# Mutations in a nanobody designed against Axin interactor, dorsalization-associated protein

Target sequence: MTLLTIRIEKIGLKDAGQCIDPYITVSVKDLNGIDLTPVQDTPVASRKEDTYVHFNVDIEIQKHVEKLTKGAAIFFEFKHYKPKKRFTSTKWFAFMEMDEIKPGANCNRTVQETH

Starting nanobody: QVQLVESGGGSVQPGGSLRLSCVVSGYSISTFQIGWFRQVPGKGLEWVSGIHVKRGRTYYADSVKGRFTISQDNAKNTVYLQMNSLKPEDTAMYYCAAKGDSSTDDDGDLYWGKGTQVTVSS

The predicted pose of the binder on its target:
Amino acid sequence: MTLLTIRIEKIGLKDAGQCIDPYITVSVKDLNGIDLTPVQDTPVASRKEDTYVHFNVDIEIQKHVEKLTKGAAIFFEFKHYKPKKRFTSTKWFAFMEMDEIKPGANCNRTVQETH
Amino acid sequence: QVQLVESGGGSVQPGGSLRLSCVVSGYSISTFQIGWFRQVPGKGLEWVSGIHVKRGRTYYADSVKGRFTISQDNAKNTVYLQMNSLKPEDTAMYYCAAKGDSSTDDDGDLYWGKGTQVTVSS
Repeated sequence: MTLLTIRIEKIGLKDAGQCIDPYITVSVKDLNGIDLTPVQDTPVASRKEDTYVHFNVDIEIQKHVEKLTKGAAIFFEFKHYKPKKRFTSTKWFAFMEMDEIKPGANCNRTVQETH
Repeated sequence: QVQLVESGGGSVQPGGSLRLSCVVSGYSISTFQIGWFRQVPGKGLEWVSGIHVKRGRTYYADSVKGRFTISQDNAKNTVYLQMNSLKPEDTAMYYCAAKGDSSTDDDGDLYWGKGTQVTVSS
């Protein structure tokens, strides 16, 4: 049984350097949108540039690839703290469908750069 | 420039229905992933539903599954959120957002609408 690992290197965002306590949430949803995995958070990123937040973290999906139903997708949310509003809010999201990931016979890790 | 305009909000009693619209201008929605988010005053945005427009795949938060339906009409460049069996806890400002180019000068790398209010009360 094979586990999928997602590497999140960096994300390009307008005003990325101004994001406070940025992190990404990762979960897998089936064809009908039902969560197949618990939501996993990256650590808060410590390295930021004007237009990039650098994570350089690995997230291991908590379900074997063989047990993911057809049409499953990985859902990403980038969240950060808004000090004037005093809460954490989503700044970016993406769905990555499993058929957009090209696992090979030896696919046990995927490197991914999100924008 | 990409603009999103929500409409269809309003007041309704528990158990009622509303349909929200998100009209996109500037680009075809077929190039976007579009999400609905909601916000209760004093809290952050909560994801509600999403659609991968090109693939036609729909996704829902657990709290709205079976009650809400996201759909698209590419000819009108519009995404809809049909909300049935509404509950008081669904009361929020509802926003649509499109995942776009991070190089724009918009509010981050998502394009956001200004929101439409949904109020569910007896």

The site on Axin interactor, dorsalization-associated protein centers on a strand carrying W92, F93 and F95, beside the acidic E97, D99 and E100. The nanobody covers the aromatics with its Q33, F37, W47, Y59, K99 and L110, and turns CDR2 toward the acids. Numbering is sequential along each chain, not by an antibody scheme.

All structures and binding outcomes are computed, not measured. Each mutant is made from, and compared with, the best design so far.

## Q33I/S102T/D109Y

Q33I/S102T/D109Y is predicted to destabilize the complex greatly. Originally, binder Q33 hydrogen-bonds to the backbone of target F95, binder D109 rests against target L13, and binder S102 has no stable partner. The mutant cannot be placed reliably, and the three effects cannot be separated here.

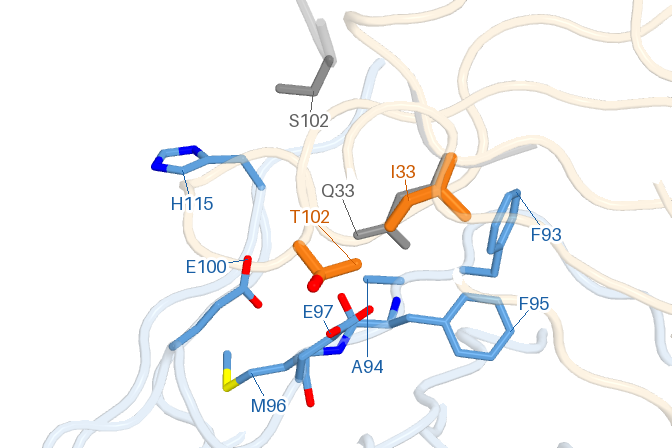
Q33I and S102T near target F93, F95 and E97, with old side chains gray, new ones orange and target residues blue. Only one of the repeated predictions is pictured each time, with dashes for its possible hydrogen bonds; the discussion ignores those that don't recur across predictions.

## D109F

With D109F alone, predicted affinity is much lower. An aromatic ring in CDR3 might seem a better neighbor than aspartate for target L13, yet no dependable pose emerges. The loop may need a small or charged residue here.

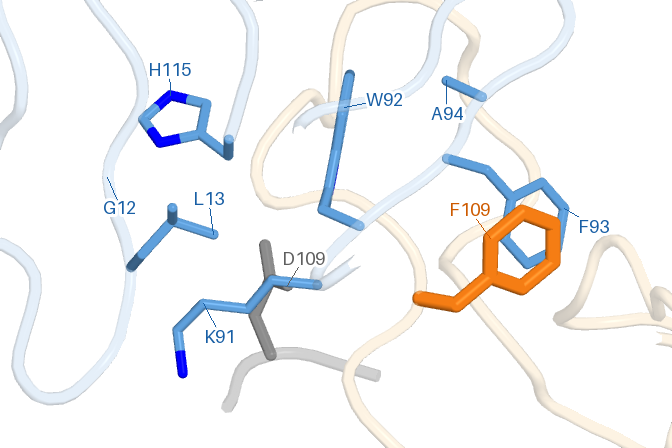
D109F beside target G12, L13 and W92.

## I34V/R57I/D109T

The modelled interaction gets much weaker with I34V/R57I/D109T, and the pose is uncertain. Binder I34 only grazes target F93, whereas binder R57 lies against target L31 and E97 and hydrogen-bonds to the G71 backbone. Isoleucine cannot form that bond, although the other mutations may share responsibility.

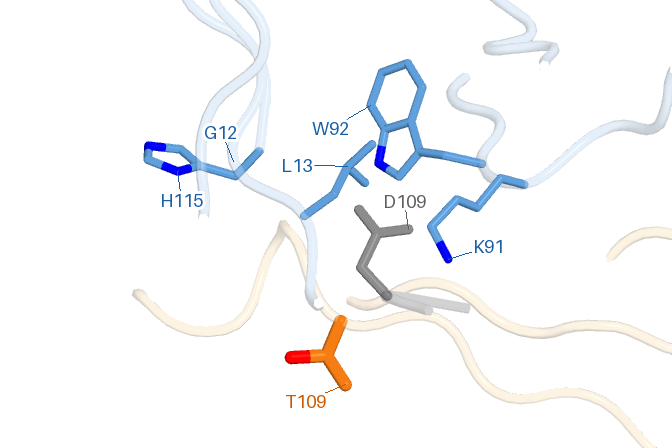
D109T near target G12, L13 and W92.

## R57P

R57P is predicted to be deleterious. Proline lacks the reach and hydrogen-bond donors with which this CDR2 arginine engages target L31, G71 and E97, and it also restricts the backbone. Either could matter, as the mutant's placement is unresolved.

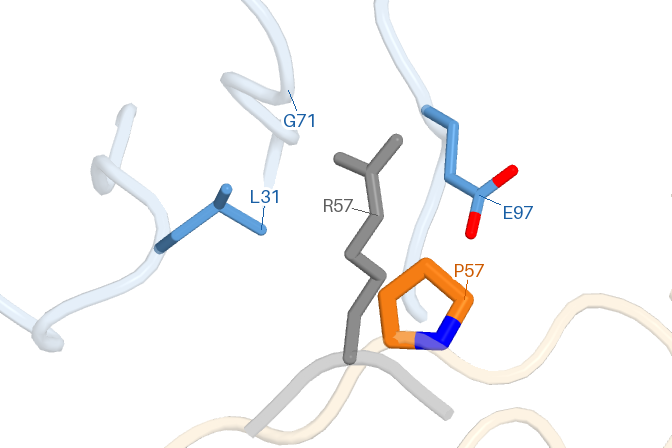
R57P with target L31, G71 and E97.

## A97M/K99F/S102H

Predicted affinity is far lower for A97M/K99F/S102H. In the parent's CDR3, A97 brushes target F93 and K99 lies along target W92, F93 and A94. Bulkier side chains could crowd this strand, but no trustworthy pose shows it, and no mutation is isolated.

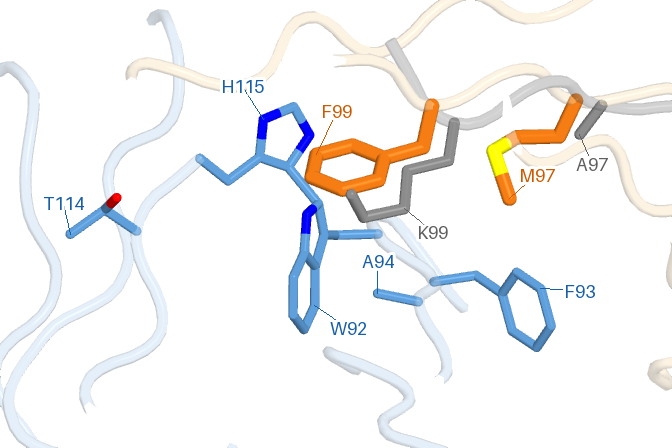
A97M and K99F near target W92, F93 and A94.

## R55S

R55S is predicted to be neutral. Binder R55 forms salt bridges with target E97, D99 and E100, while serine offers just a hydrogen bond to E97. Binder R57, however, gains a salt bridge to target D99 and packing against G71, which may compensate. Binder D109 also leaves target L13. The mutation is not kept.

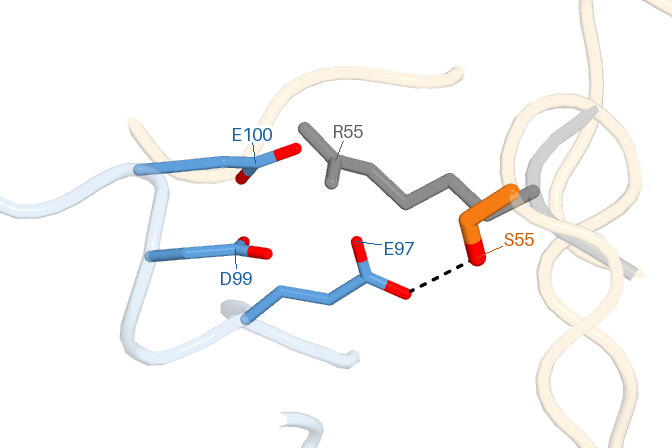
R55S with target E97, D99 and E100.

## Q33I

Q33I by itself makes the modelled interaction much weaker, leaving no reliable pose. This CDR1 glutamine both contacts target F95 and hydrogen-bonds to its backbone. Isoleucine is branched and nonpolar, so it would probably leave that backbone group unpaired. This mutation could suffice to explain the Q33I/S102T/D109Y result.

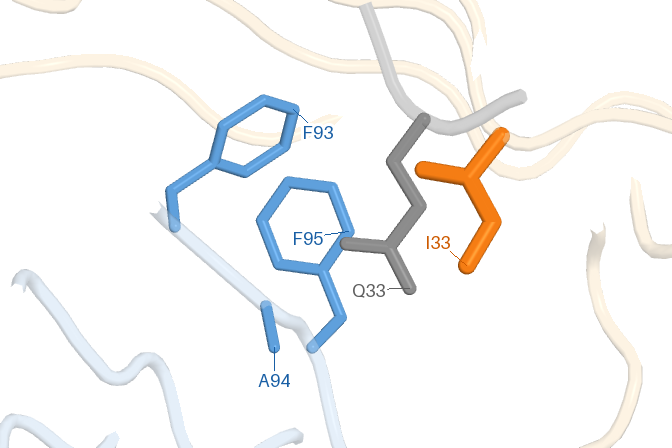
Q33I beside target F93, A94 and F95.

## I34L

I34L is predicted to destabilize the complex, and the binding geometry becomes uncertain. The marginal contact of binder I34 with target F93 does not explain this. The position usually points into the nanobody core, so a change of shape might disturb CDR1.

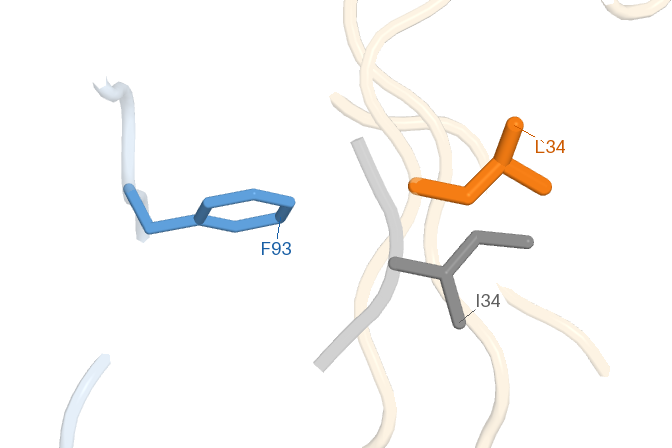
I34L near target F93.

## G35R/T104I/D107I

G35R/T104I/D107I is predicted to be strongly deleterious. Binder G35 just reaches target F93, and binder T104 and D107 have no lasting contacts. Arginine may be too large for the glycine's space, but this is conjecture for a triple mutant without a dependable pose.

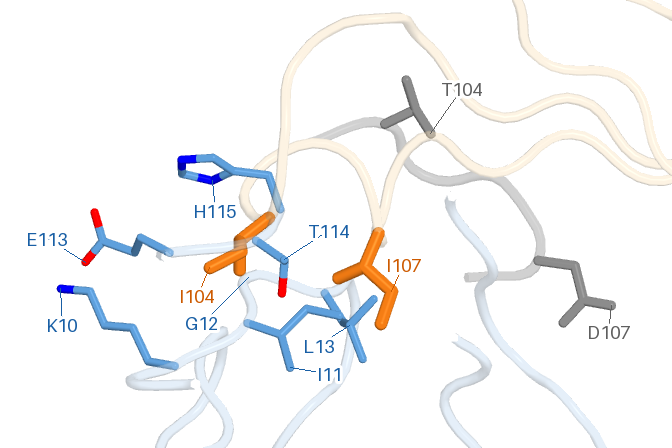
T104I and D107I near target I11, G12 and L13.

## R55P/G108E/L110F

Predicted affinity is lower with R55P/G108E/L110F. The mutations remove the salt bridges of binder R55, add charge at the non-contacting binder G108, and enlarge binder L110, which sits on target W92 and F93. Since R55S is tolerated, lost salt bridges alone seem an unlikely cause. The new arrangement is unresolved.

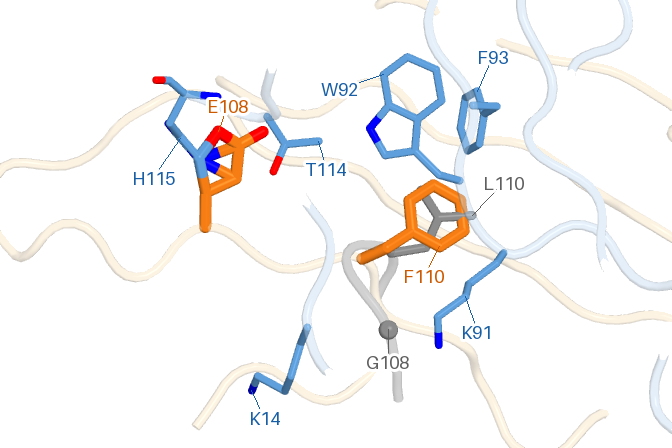
G108E and L110F near target K14, W92 and F93.

## G100N

The modelled interaction gets stronger with G100N. Neither glycine nor asparagine at this CDR3 position holds a steady contact with the target, so direct contacts do not explain the gain. Asparagine may narrow the loop's range of conformations. G100N is carried forward into the best design so far.

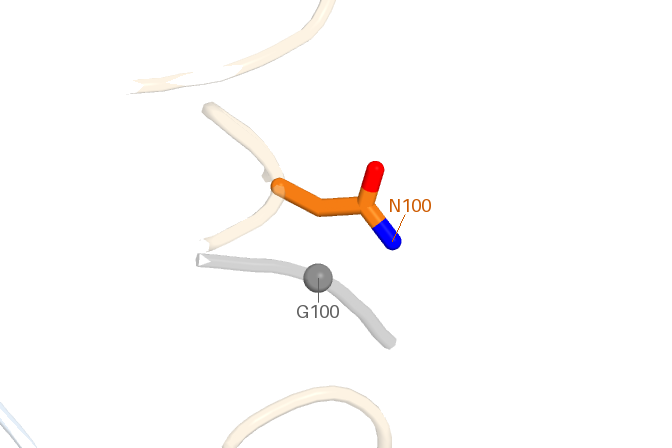
G100N, with no target residue close enough to be drawn.

## I34V/S103D/D109L

I34V/S103D/D109L is predicted to destabilize the complex severely, with no clear pose. In the G100N design, binder D109 touches target L13 and K14 and hydrogen-bonds to the K14 backbone, which a leucine side chain cannot do. Binder I34 and S103 contribute little direct contact, but their mutations may also matter.

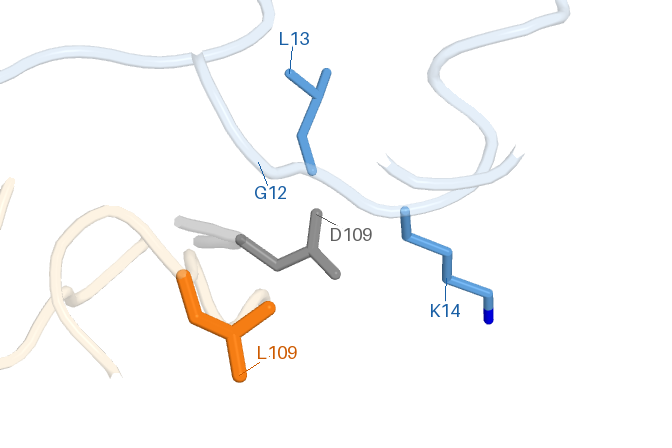
D109L with target G12, L13 and K14.

## L110D

Predicted affinity is much lower for L110D. Leucine at this CDR3 position gives target W92 and F93 a hydrophobic partner. Aspartate would put a charge against those rings, a plausible reason why the mutant finds no convincing placement.

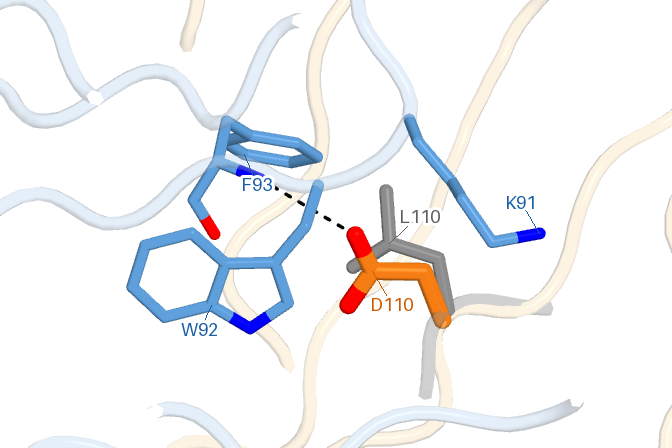
L110D beside target K91, W92 and F93.

## Q33S/R55Y/K99I

With Q33S/R55Y/K99I, the modelled interaction gets far weaker and the pose is indeterminate. Three contacts change together: binder Q33 with target F93 and F95, binder R55 with the acidic patch, and binder K99 with target W92 to A94. Serine may be too short to reach the F95 backbone, though its share is unknown.

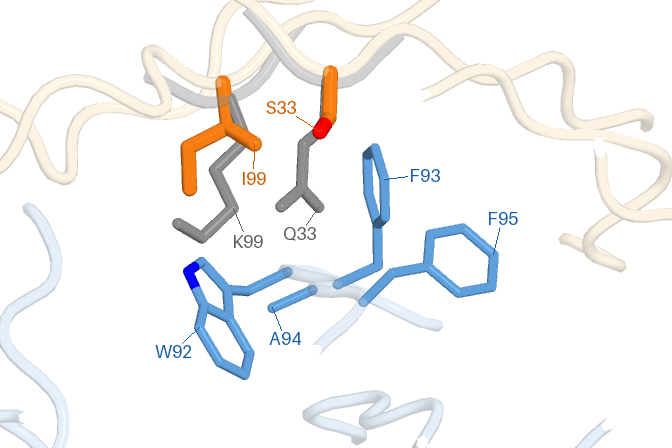
Q33S and K99I along target W92, F93, A94 and F95.

## T104L/D105S/G108H

T104L/D105S/G108H is predicted to stabilize the complex greatly. Beforehand, binder T104 and D105 have no stable partners, while the backbone of binder G108 hydrogen-bonds to target G12 and W92. Afterward, the backbone of binder L104 bonds to target W92, and binder S105 pairs backbone to backbone with target G12 and rests on Q112. Binder H108 only skims target K14, and binder D109 releases target L13 and K14.

In CDR2, R57 gains a salt bridge to target D99, and Y59 adds contacts with target D30 and the G71 backbone. CDR3 appears to reseat itself, with an earlier segment taking over the backbone bonds. No single mutation can be credited, and all three are carried forward.

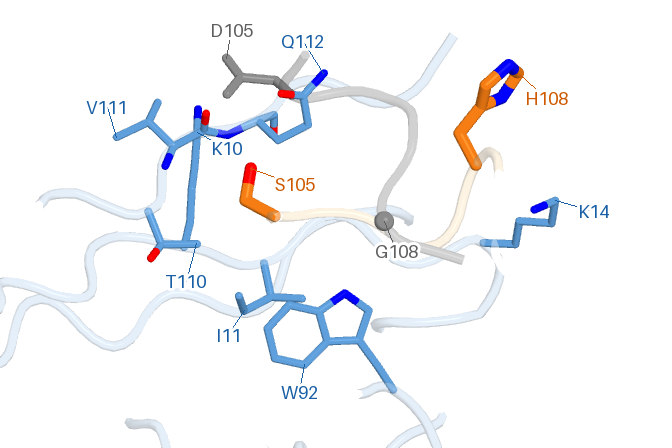
D105S and G108H near target K14, W92 and Q112.

## D106E

D106E is predicted to be deleterious. Binder D106 sits against target G12 and hydrogen-bonds through its backbone to target W92, whereas glutamate merely grazes target E113 and T114. Binder R55 gains packing on target E97, but binder R57 and Y59 lose contacts with target G71, and Y59 with D30. Charge is unchanged, so the extra length probably fits the loop poorly.

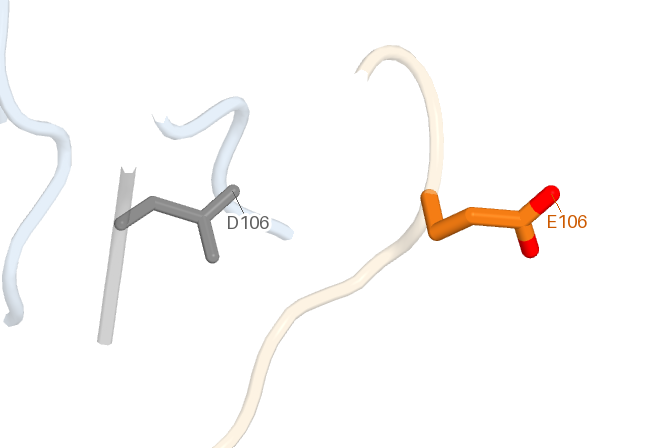
D106E, with no target residue close enough to be drawn.

## D101N

Predicted affinity is about the same with D101N. Neither side chain engages the target steadily, and binder K99 loses its contact with target A94. The charge at this CDR3 position seems unimportant, and the mutation is not kept.

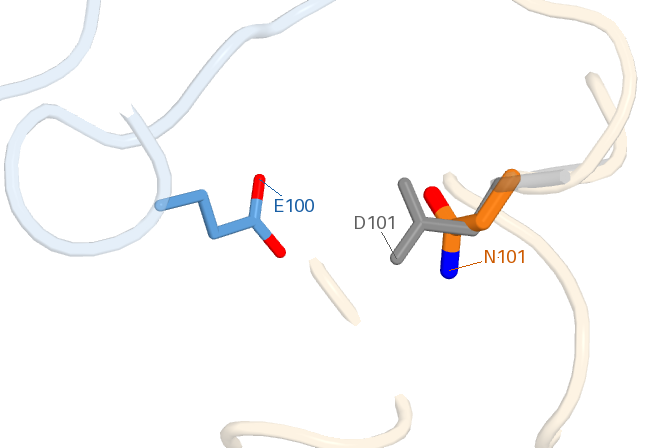
D101N near target E100.

## The G100N/T104L/D105S/G108H design

The best design overall carries G100N/T104L/D105S/G108H. Its predicted affinity is much higher than that of the starting nanobody, and its interface is modelled with moderate confidence.

Final nanobody: QVQLVESGGGSVQPGGSLRLSCVVSGYSISTFQIGWFRQVPGKGLEWVSGIHVKRGRTYYADSVKGRFTISQDNAKNTVYLQMNSLKPEDTAMYYCAAKNDSSLSDDHDLYWGKGTQVTVSS

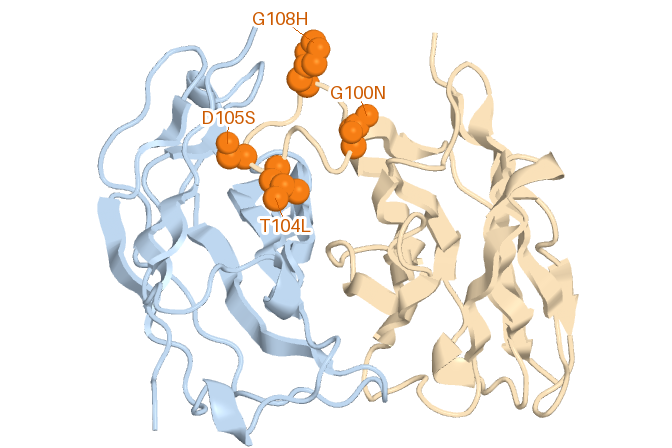
The final complex, with the target pale blue, the binder pale orange and side chains that differ from the start as orange spheres.

## What the predictions favor

The target's aromatic strand is best met by hydrophobic surface plus a well-placed polar group. Binder F37, W47, K99 and L110 cover target W92, F93 and F95, while binder Q33 bonds to the F95 backbone. The single mutants support a long polar side chain at binder position 33 and a nonpolar one at 110.

Near the target's acidic patch, the predictions favor arginine at binder position 57, with Y59 beside it hydrogen-bonding to target E97 and G71. Binder position 55 accepts serine as well as arginine.

Target G12, K14 and W92 offer hydrogen bonds to the CDR3 backbone at binder positions 104 to 107, and binder D107 adds a salt bridge to target K14. Loop shape seems to matter here: the predictions favor N100, the L104/S105/H108 combination and the short aspartate at 106.

The binder mutations to avoid on single-mutant evidence are Q33I, I34L, R57P, D106E, D109F and L110D. Every mutant that replaces binder D109 has lower predicted affinity, but all precede the CDR3 rearrangement, so that preference may not extend to the final design.